Client: Which residue stands out at this site?

Consultant: A tyrosine on one of the target's strands, within reach of both helices of the binder.

Client: The target is a head-tail adaptor protein from the Terrabacteria group, possibly one domain of it: MLLDSGIATIWRGRNTASAGSMPLLVFDVKYFQSYYGDKTVGITRYWTAAAYDDRADLLIEVQRNAGISTADRCQLVPYFDSAAAGYYKILQVQHLLDSDGQPMTDLTLERIDSIDSP

The starting design is a 63-residue minibinder: SKEELEEIKDILQPIHFYFVGLYREAEEEAEENPSEEIEELIEELEEIIEILQEMIMFIFNQL

This is the structural model for those sequences.
Amino acid sequence: MLLDSGIATIWRGRNTASAGSMPLLVFDVKYFQSYYGDKTVGITRYWTAAAYDDRADLLIEVQRNAGISTADRCQLVPYFDSAAAGYYKILQVQHLLDSDGQPMTDLTLERIDSIDSP
Amino acid sequence: SKEELEEIKDILQPIHFYFVGLYREAEEEAEENPSEEIEELIEELEEIIEILQEMIMFIFNQL
């Protein structure tokens, strides 16, 4: 299992709102960190349904982690594709096996301007 | 200690990046000029990278 695109960090929200106020999430809790692989390059070859979403900017794969949810945010630090660097909403989480039968987690991502963007 | 693990991570991550770079160059070469030699190199690079990934990601989860 080669995760050769860079480092992904999964940030978890913490409610900082005063009691009785609307929730105000700040994503400053590092939940998980993994190398990632960019699967978007293969879109035309072997997927389309699971990652197909007009908002989706990337499809990545990370080490299996069942605790990742669409409430979390993802930060990418790529090795080569500097345009991919930044913060993302997680649109979909899929727990799959790769071609070698290794457990993986696939993330469908939408780019955002900052980690705290609604 | 966490300090020692951080030092090891800092040593290994550039090595991981270096081998990933070699791997990608080897894949490009194999597309243009397939050979048994380049395929064997790719397999060796994959093995090295997988070991580094496991070690470094183990450290990620300790820090």

Consultant: That tyrosine is Y35. The binder's first helix also meets the target's loop residues D4, Y79 and F80, while its second covers M1 to L3 and the strand from Q33 to Y35. All structures and outcomes here are computed, not measured.

Client: Before I order E46D, does it hurt binding?

Consultant: Yes, predicted binding suffers. Both acids rest against the target's L2 from the second helix, so the contacts don't explain it. Aspartate's shorter reach or poorer helix propensity may be responsible.

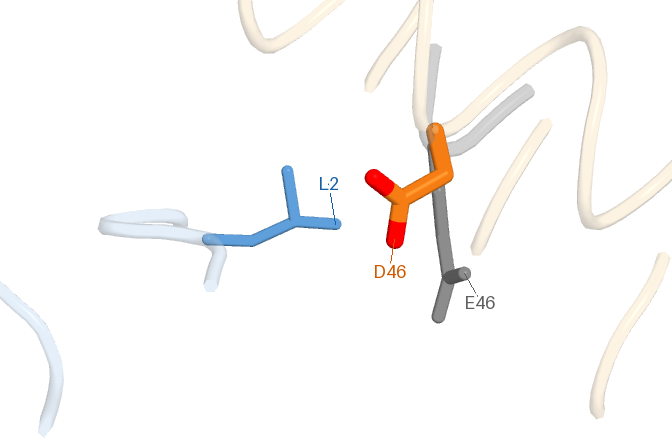
E46D beside L2, with the old side chain gray, the new one orange and target residues blue. Dashes in these pictures mark polar contacts in a single prediction; a bond that most other predictions lack is treated as absent in the text.

Client: Imagine E50M and F60W together. How does affinity compare?

Consultant: It is predicted to be higher, and this mutant becomes the running best. M50 trades a hydrogen bond to the target's M1 backbone for packing against M1 and L2. W60 keeps the target's Q33, S34 and Y35 and also reaches I7. Both plausibly bury more nonpolar surface, but neither can be credited alone.

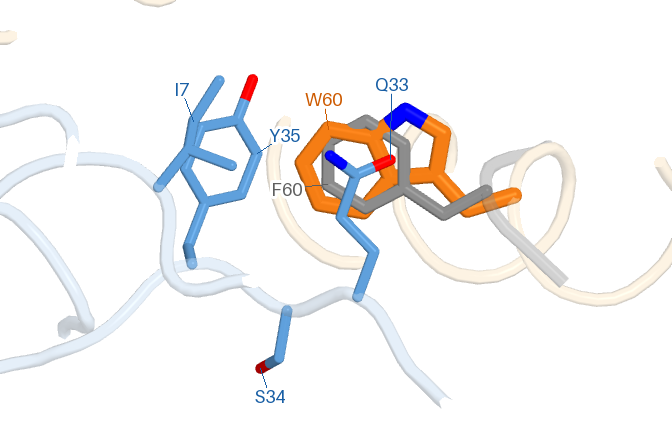
F60W with the target's I7, Q33, S34 and Y35.

Client: Is Q53M with I56Y bad news?

Consultant: Yes, predicted binding falls sharply, and no reliable bound arrangement emerges. Methionine cannot make Q53's hydrogen bonds to the target's M1 and L3 backbone, and tyrosine may crowd the spot where I56 meets Y35. Either could be to blame.

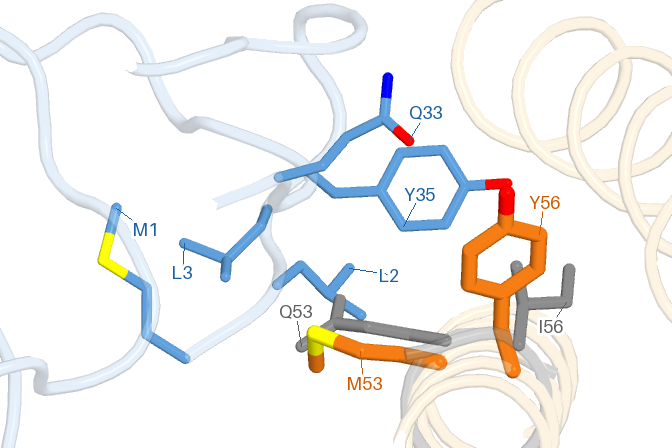
Q53M and I56Y laid onto the earlier design's pose, near the target's M1, L2, L3, Q33 and Y35.

Client: Would Q13L bind any differently from the running best?

Consultant: Yes, far more weakly in the model. Q13, on the first helix, only grazes the target's I7, Y35 and Y79. Leucine settles against Y35, but the binder's M57 loses that residue, so the new contact may come at another's expense.

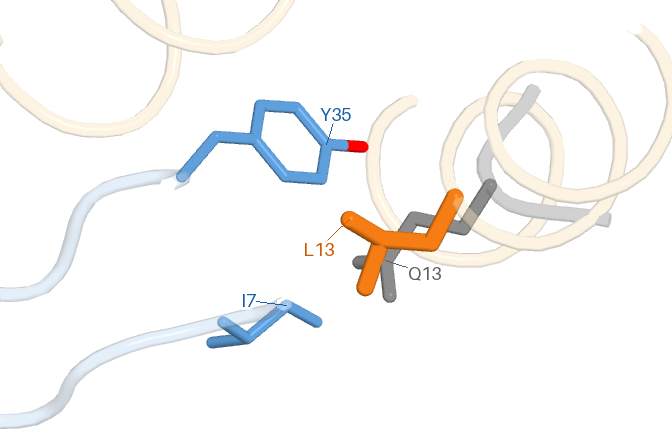
Q13L near the target's I7 and Y35.

Client: And does Q13F hurt?

Consultant: Yes, predicted binding suffers badly. The ring lies against the target's I7, Q33 and Y35, yet the binder's R24 loses its salt bridge to D4, and M57 leaves L3. Both hydrophobic replacements seem to unsettle the wider fit.

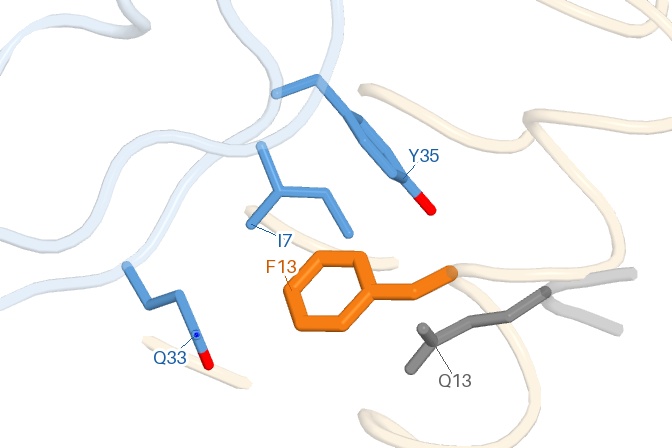
Q13F with the target's I7, Q33 and Y35.

Client: Suppose only V20A and N61D differ from the running best. How does that compare?

Consultant: Expected affinity is lower. Alanine still meets the target's D4, Y79 and F80 from the first helix, presumably filling less space. Position 61, on the second, loses its faint touch on F32 and Q63, and R24's salt bridge goes too. The two substitutions' effects can't be separated.

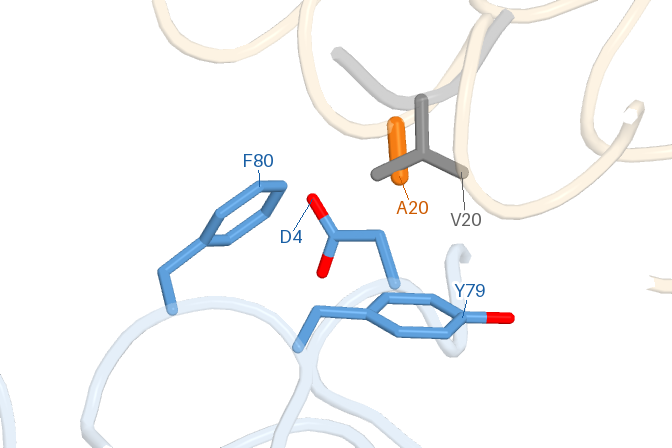
V20A among the target's D4, Y79 and F80.

Client: Frankly, is G21M bad news?

Consultant: No, predicted binding rises, and it is carried forward. Glycine hardly reaches the target's F80, whereas methionine sits against the ring. Replacing glycine may also steady the first helix.

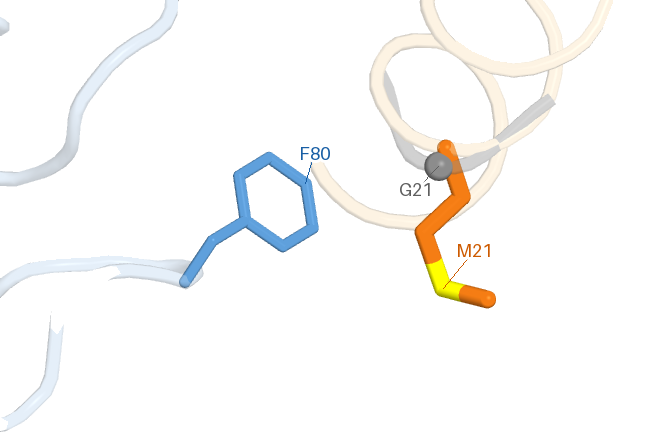
G21M beside the target's F80.

Client: Would V20F change anything?

Consultant: Yes, the mutant is predicted to bind more weakly. Phenylalanine keeps valine's partners, D4, Y79 and F80, but the binder's H16 and F17 both lose Y79. The larger ring probably pushes them away.

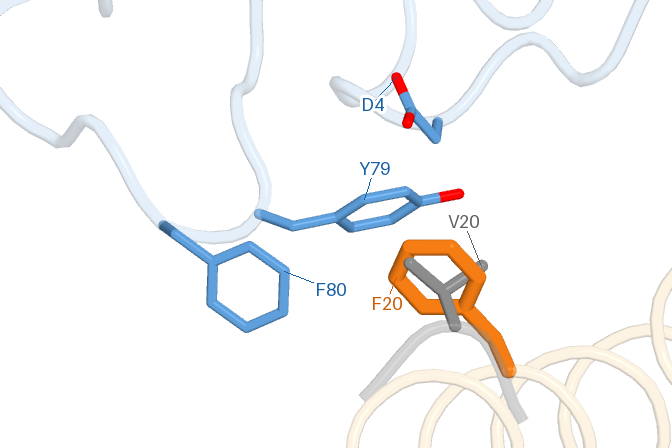
V20F among the target's D4, Y79 and F80.

Client: Before M21A goes on the order sheet, does it hurt?

Consultant: No, it is essentially neutral in the prediction, and M21 stays. Alanine also contacts the target's F80, which suggests that a helix-friendly side chain of either length is enough.

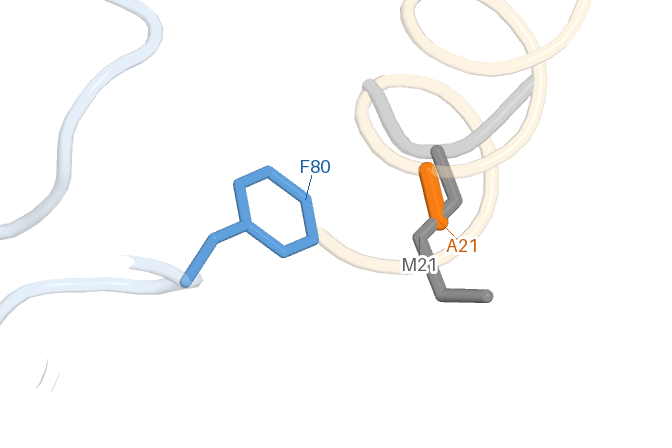
M21A beside the target's F80.

Client: Picture the running best with I56F. What happens to affinity?

Consultant: It is computed to be much lower. The ring extends from the target's Y35 to Q33 and S34, but the binder's R24 and Q53 lose hydrogen bonds to the D4 and M1 backbone, and M57 loses L3. The extra bulk may lever the binder off that segment.

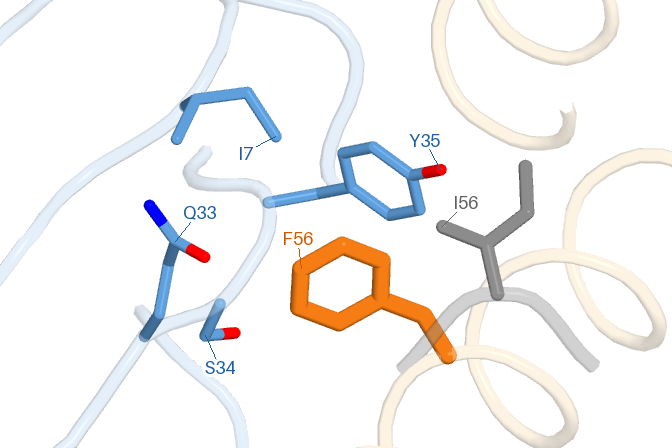
I56F with the target's I7, Q33, S34 and Y35.

Client: Does M57I spell trouble?

Consultant: No, predicted binding improves, making this the running best. Isoleucine gives up the target's L3 but keeps S34, Y35 and Q63. The binder's N61 now rests on F32 and hydrogen-bonds to the Q33 backbone, so the shorter side chain may seat the helix closer to the strand.

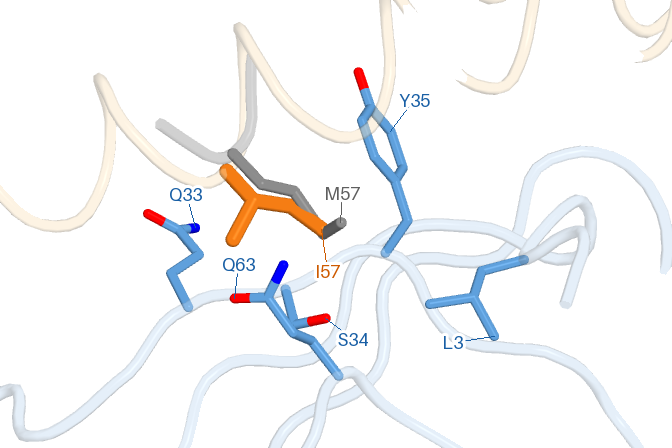
M57I with the target's L3, Q33, S34, Y35 and Q63.

Client: Would F17P bind differently?

Consultant: Yes, far more weakly, by prediction. F17 lies against both Y79 and F80 of the target, while proline keeps only Y79. It may also distort the first helix.

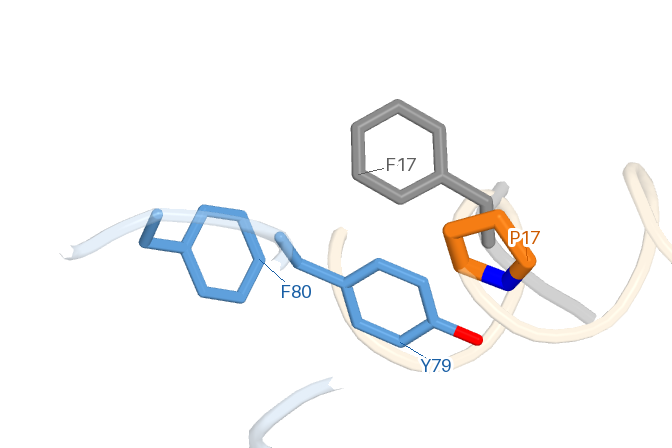
F17P near the target's Y79 and F80.

Client: If I order I49T, do I lose binding?

Consultant: Yes, according to the model. Threonine still meets the target's L2 from the second helix, but is a smaller, more polar partner for leucine. The binder's H16 also moves its hydrogen bond from Y79 to Y35, and V20 loses D4, suggesting a shifted fit.

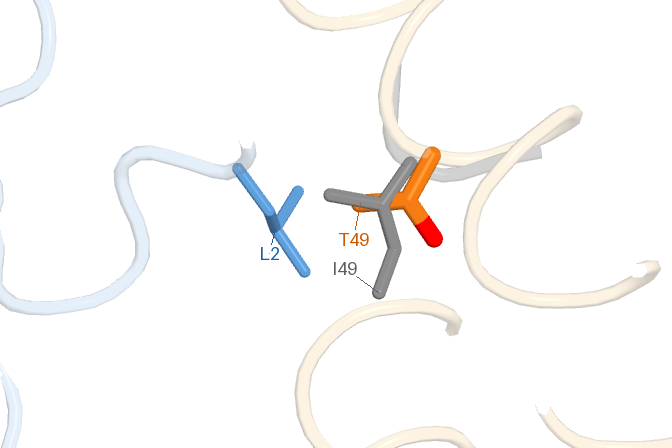
I49T beside the target's L2.

Client: How would a mutant with only F17K compare?

Consultant: Its predicted affinity is much lower. Like proline, lysine holds the target's Y79 and loses F80. Since lysine suits helices, the missing aromatic ring is the likelier shared cause.

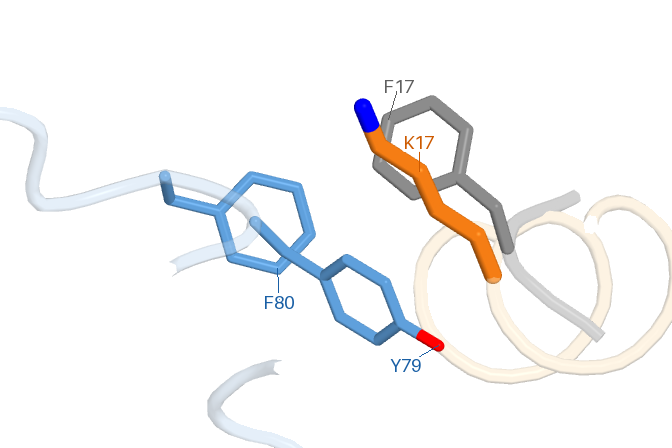
F17K near the target's Y79 and F80.

Client: Is R24L with W60I bad news?

Consultant: Yes, predicted binding drops steeply. L24 keeps the target's F80 but cannot form a salt bridge with D4. I60 retains Q33 while losing I7, S34 and Y35. Both helices give something up, and the share of each is unknown.

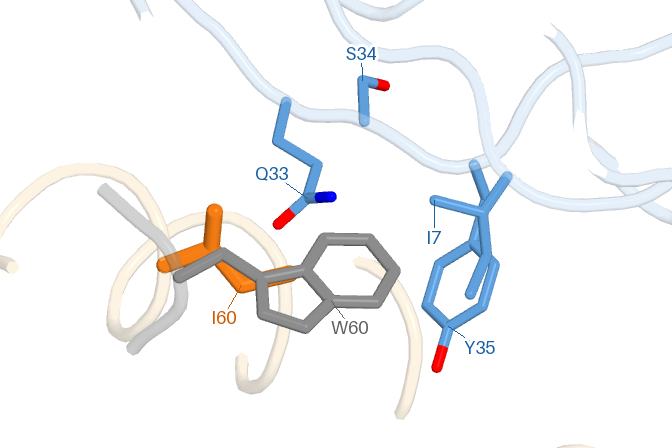
W60I with the target's I7, Q33, S34 and Y35.

Client: Would F17W plus V20M make a difference?

Consultant: Yes, weaker binding is expected. W17 keeps the target's Y79 and F80, but M20 holds only D4. The binder's H16 loses Y79, and R24 loses its salt bridge. Two larger neighbors may overfill this patch, though either could be responsible.

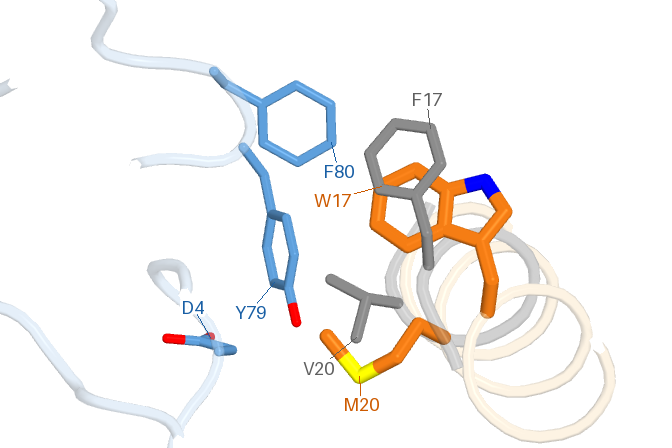
F17W and V20M with the target's D4, Y79 and F80.

Client: Before I order I56V, does it cost anything?

Consultant: No, predicted binding is about the same, and I56 stays. Valine still contacts the target's Y35, though R24's salt bridge disappears. A compact branched side chain seems sufficient here.

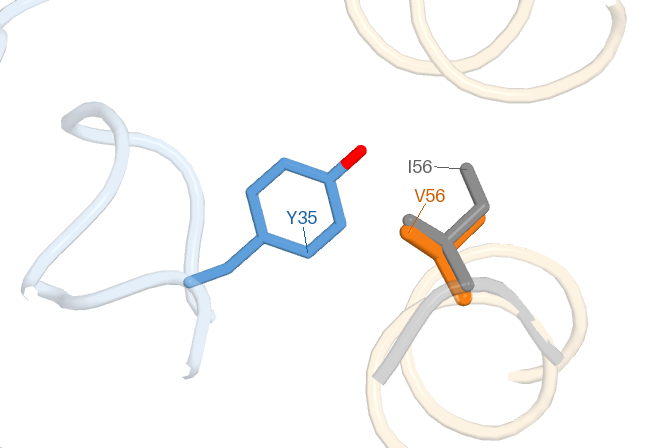
I56V beside the target's Y35.

Client: Which design is best overall?

Consultant: The one carrying G21M, E50M, M57I and F60W. It is predicted to bind far better than the start, with a confidently modelled interface.

Its sequence is: SKEELEEIKDILQPIHFYFVMLYREAEEEAEENPSEEIEELIEELEEIIMILQEMIIFIWNQL

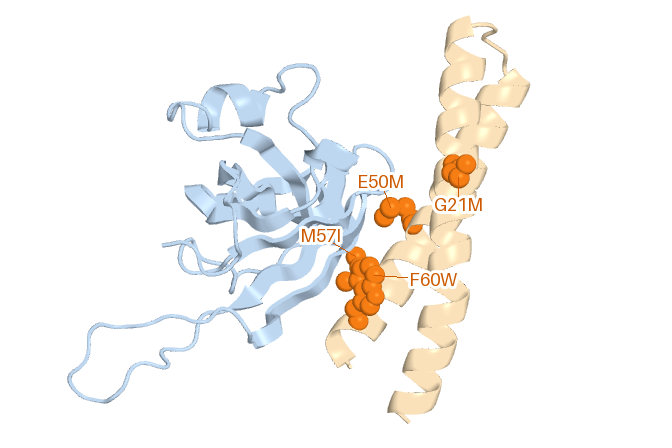
The final complex, with the target pale blue, the binder pale orange and side chains that differ from the start as orange spheres.

Client: So what does this target want from a binder?

Consultant: On the first helix, the predictions favor an aromatic F17 against the target's Y79 and F80, a modest V20 beside it, and methionine or alanine at 21. The best design also keeps H16 hydrogen-bonded to Y79 and R24 paired with D4, although that salt bridge can vanish without a clear penalty.

On the second helix, they favor E46 and a nonpolar I49 around the target's L2, with compact branched residues at 56 and 57 against Y35. M50 on L2 and W60 across I7 and the strand are favored as a pair, while Q53 and N61 supply hydrogen bonds to the target's backbone.

They argue against leucine or phenylalanine at 13, phenylalanine at 20 or 56, proline or lysine at 17, aspartate at 46 and threonine at 49. Added bulk appears to pay only where it leaves the rest of the interface seated.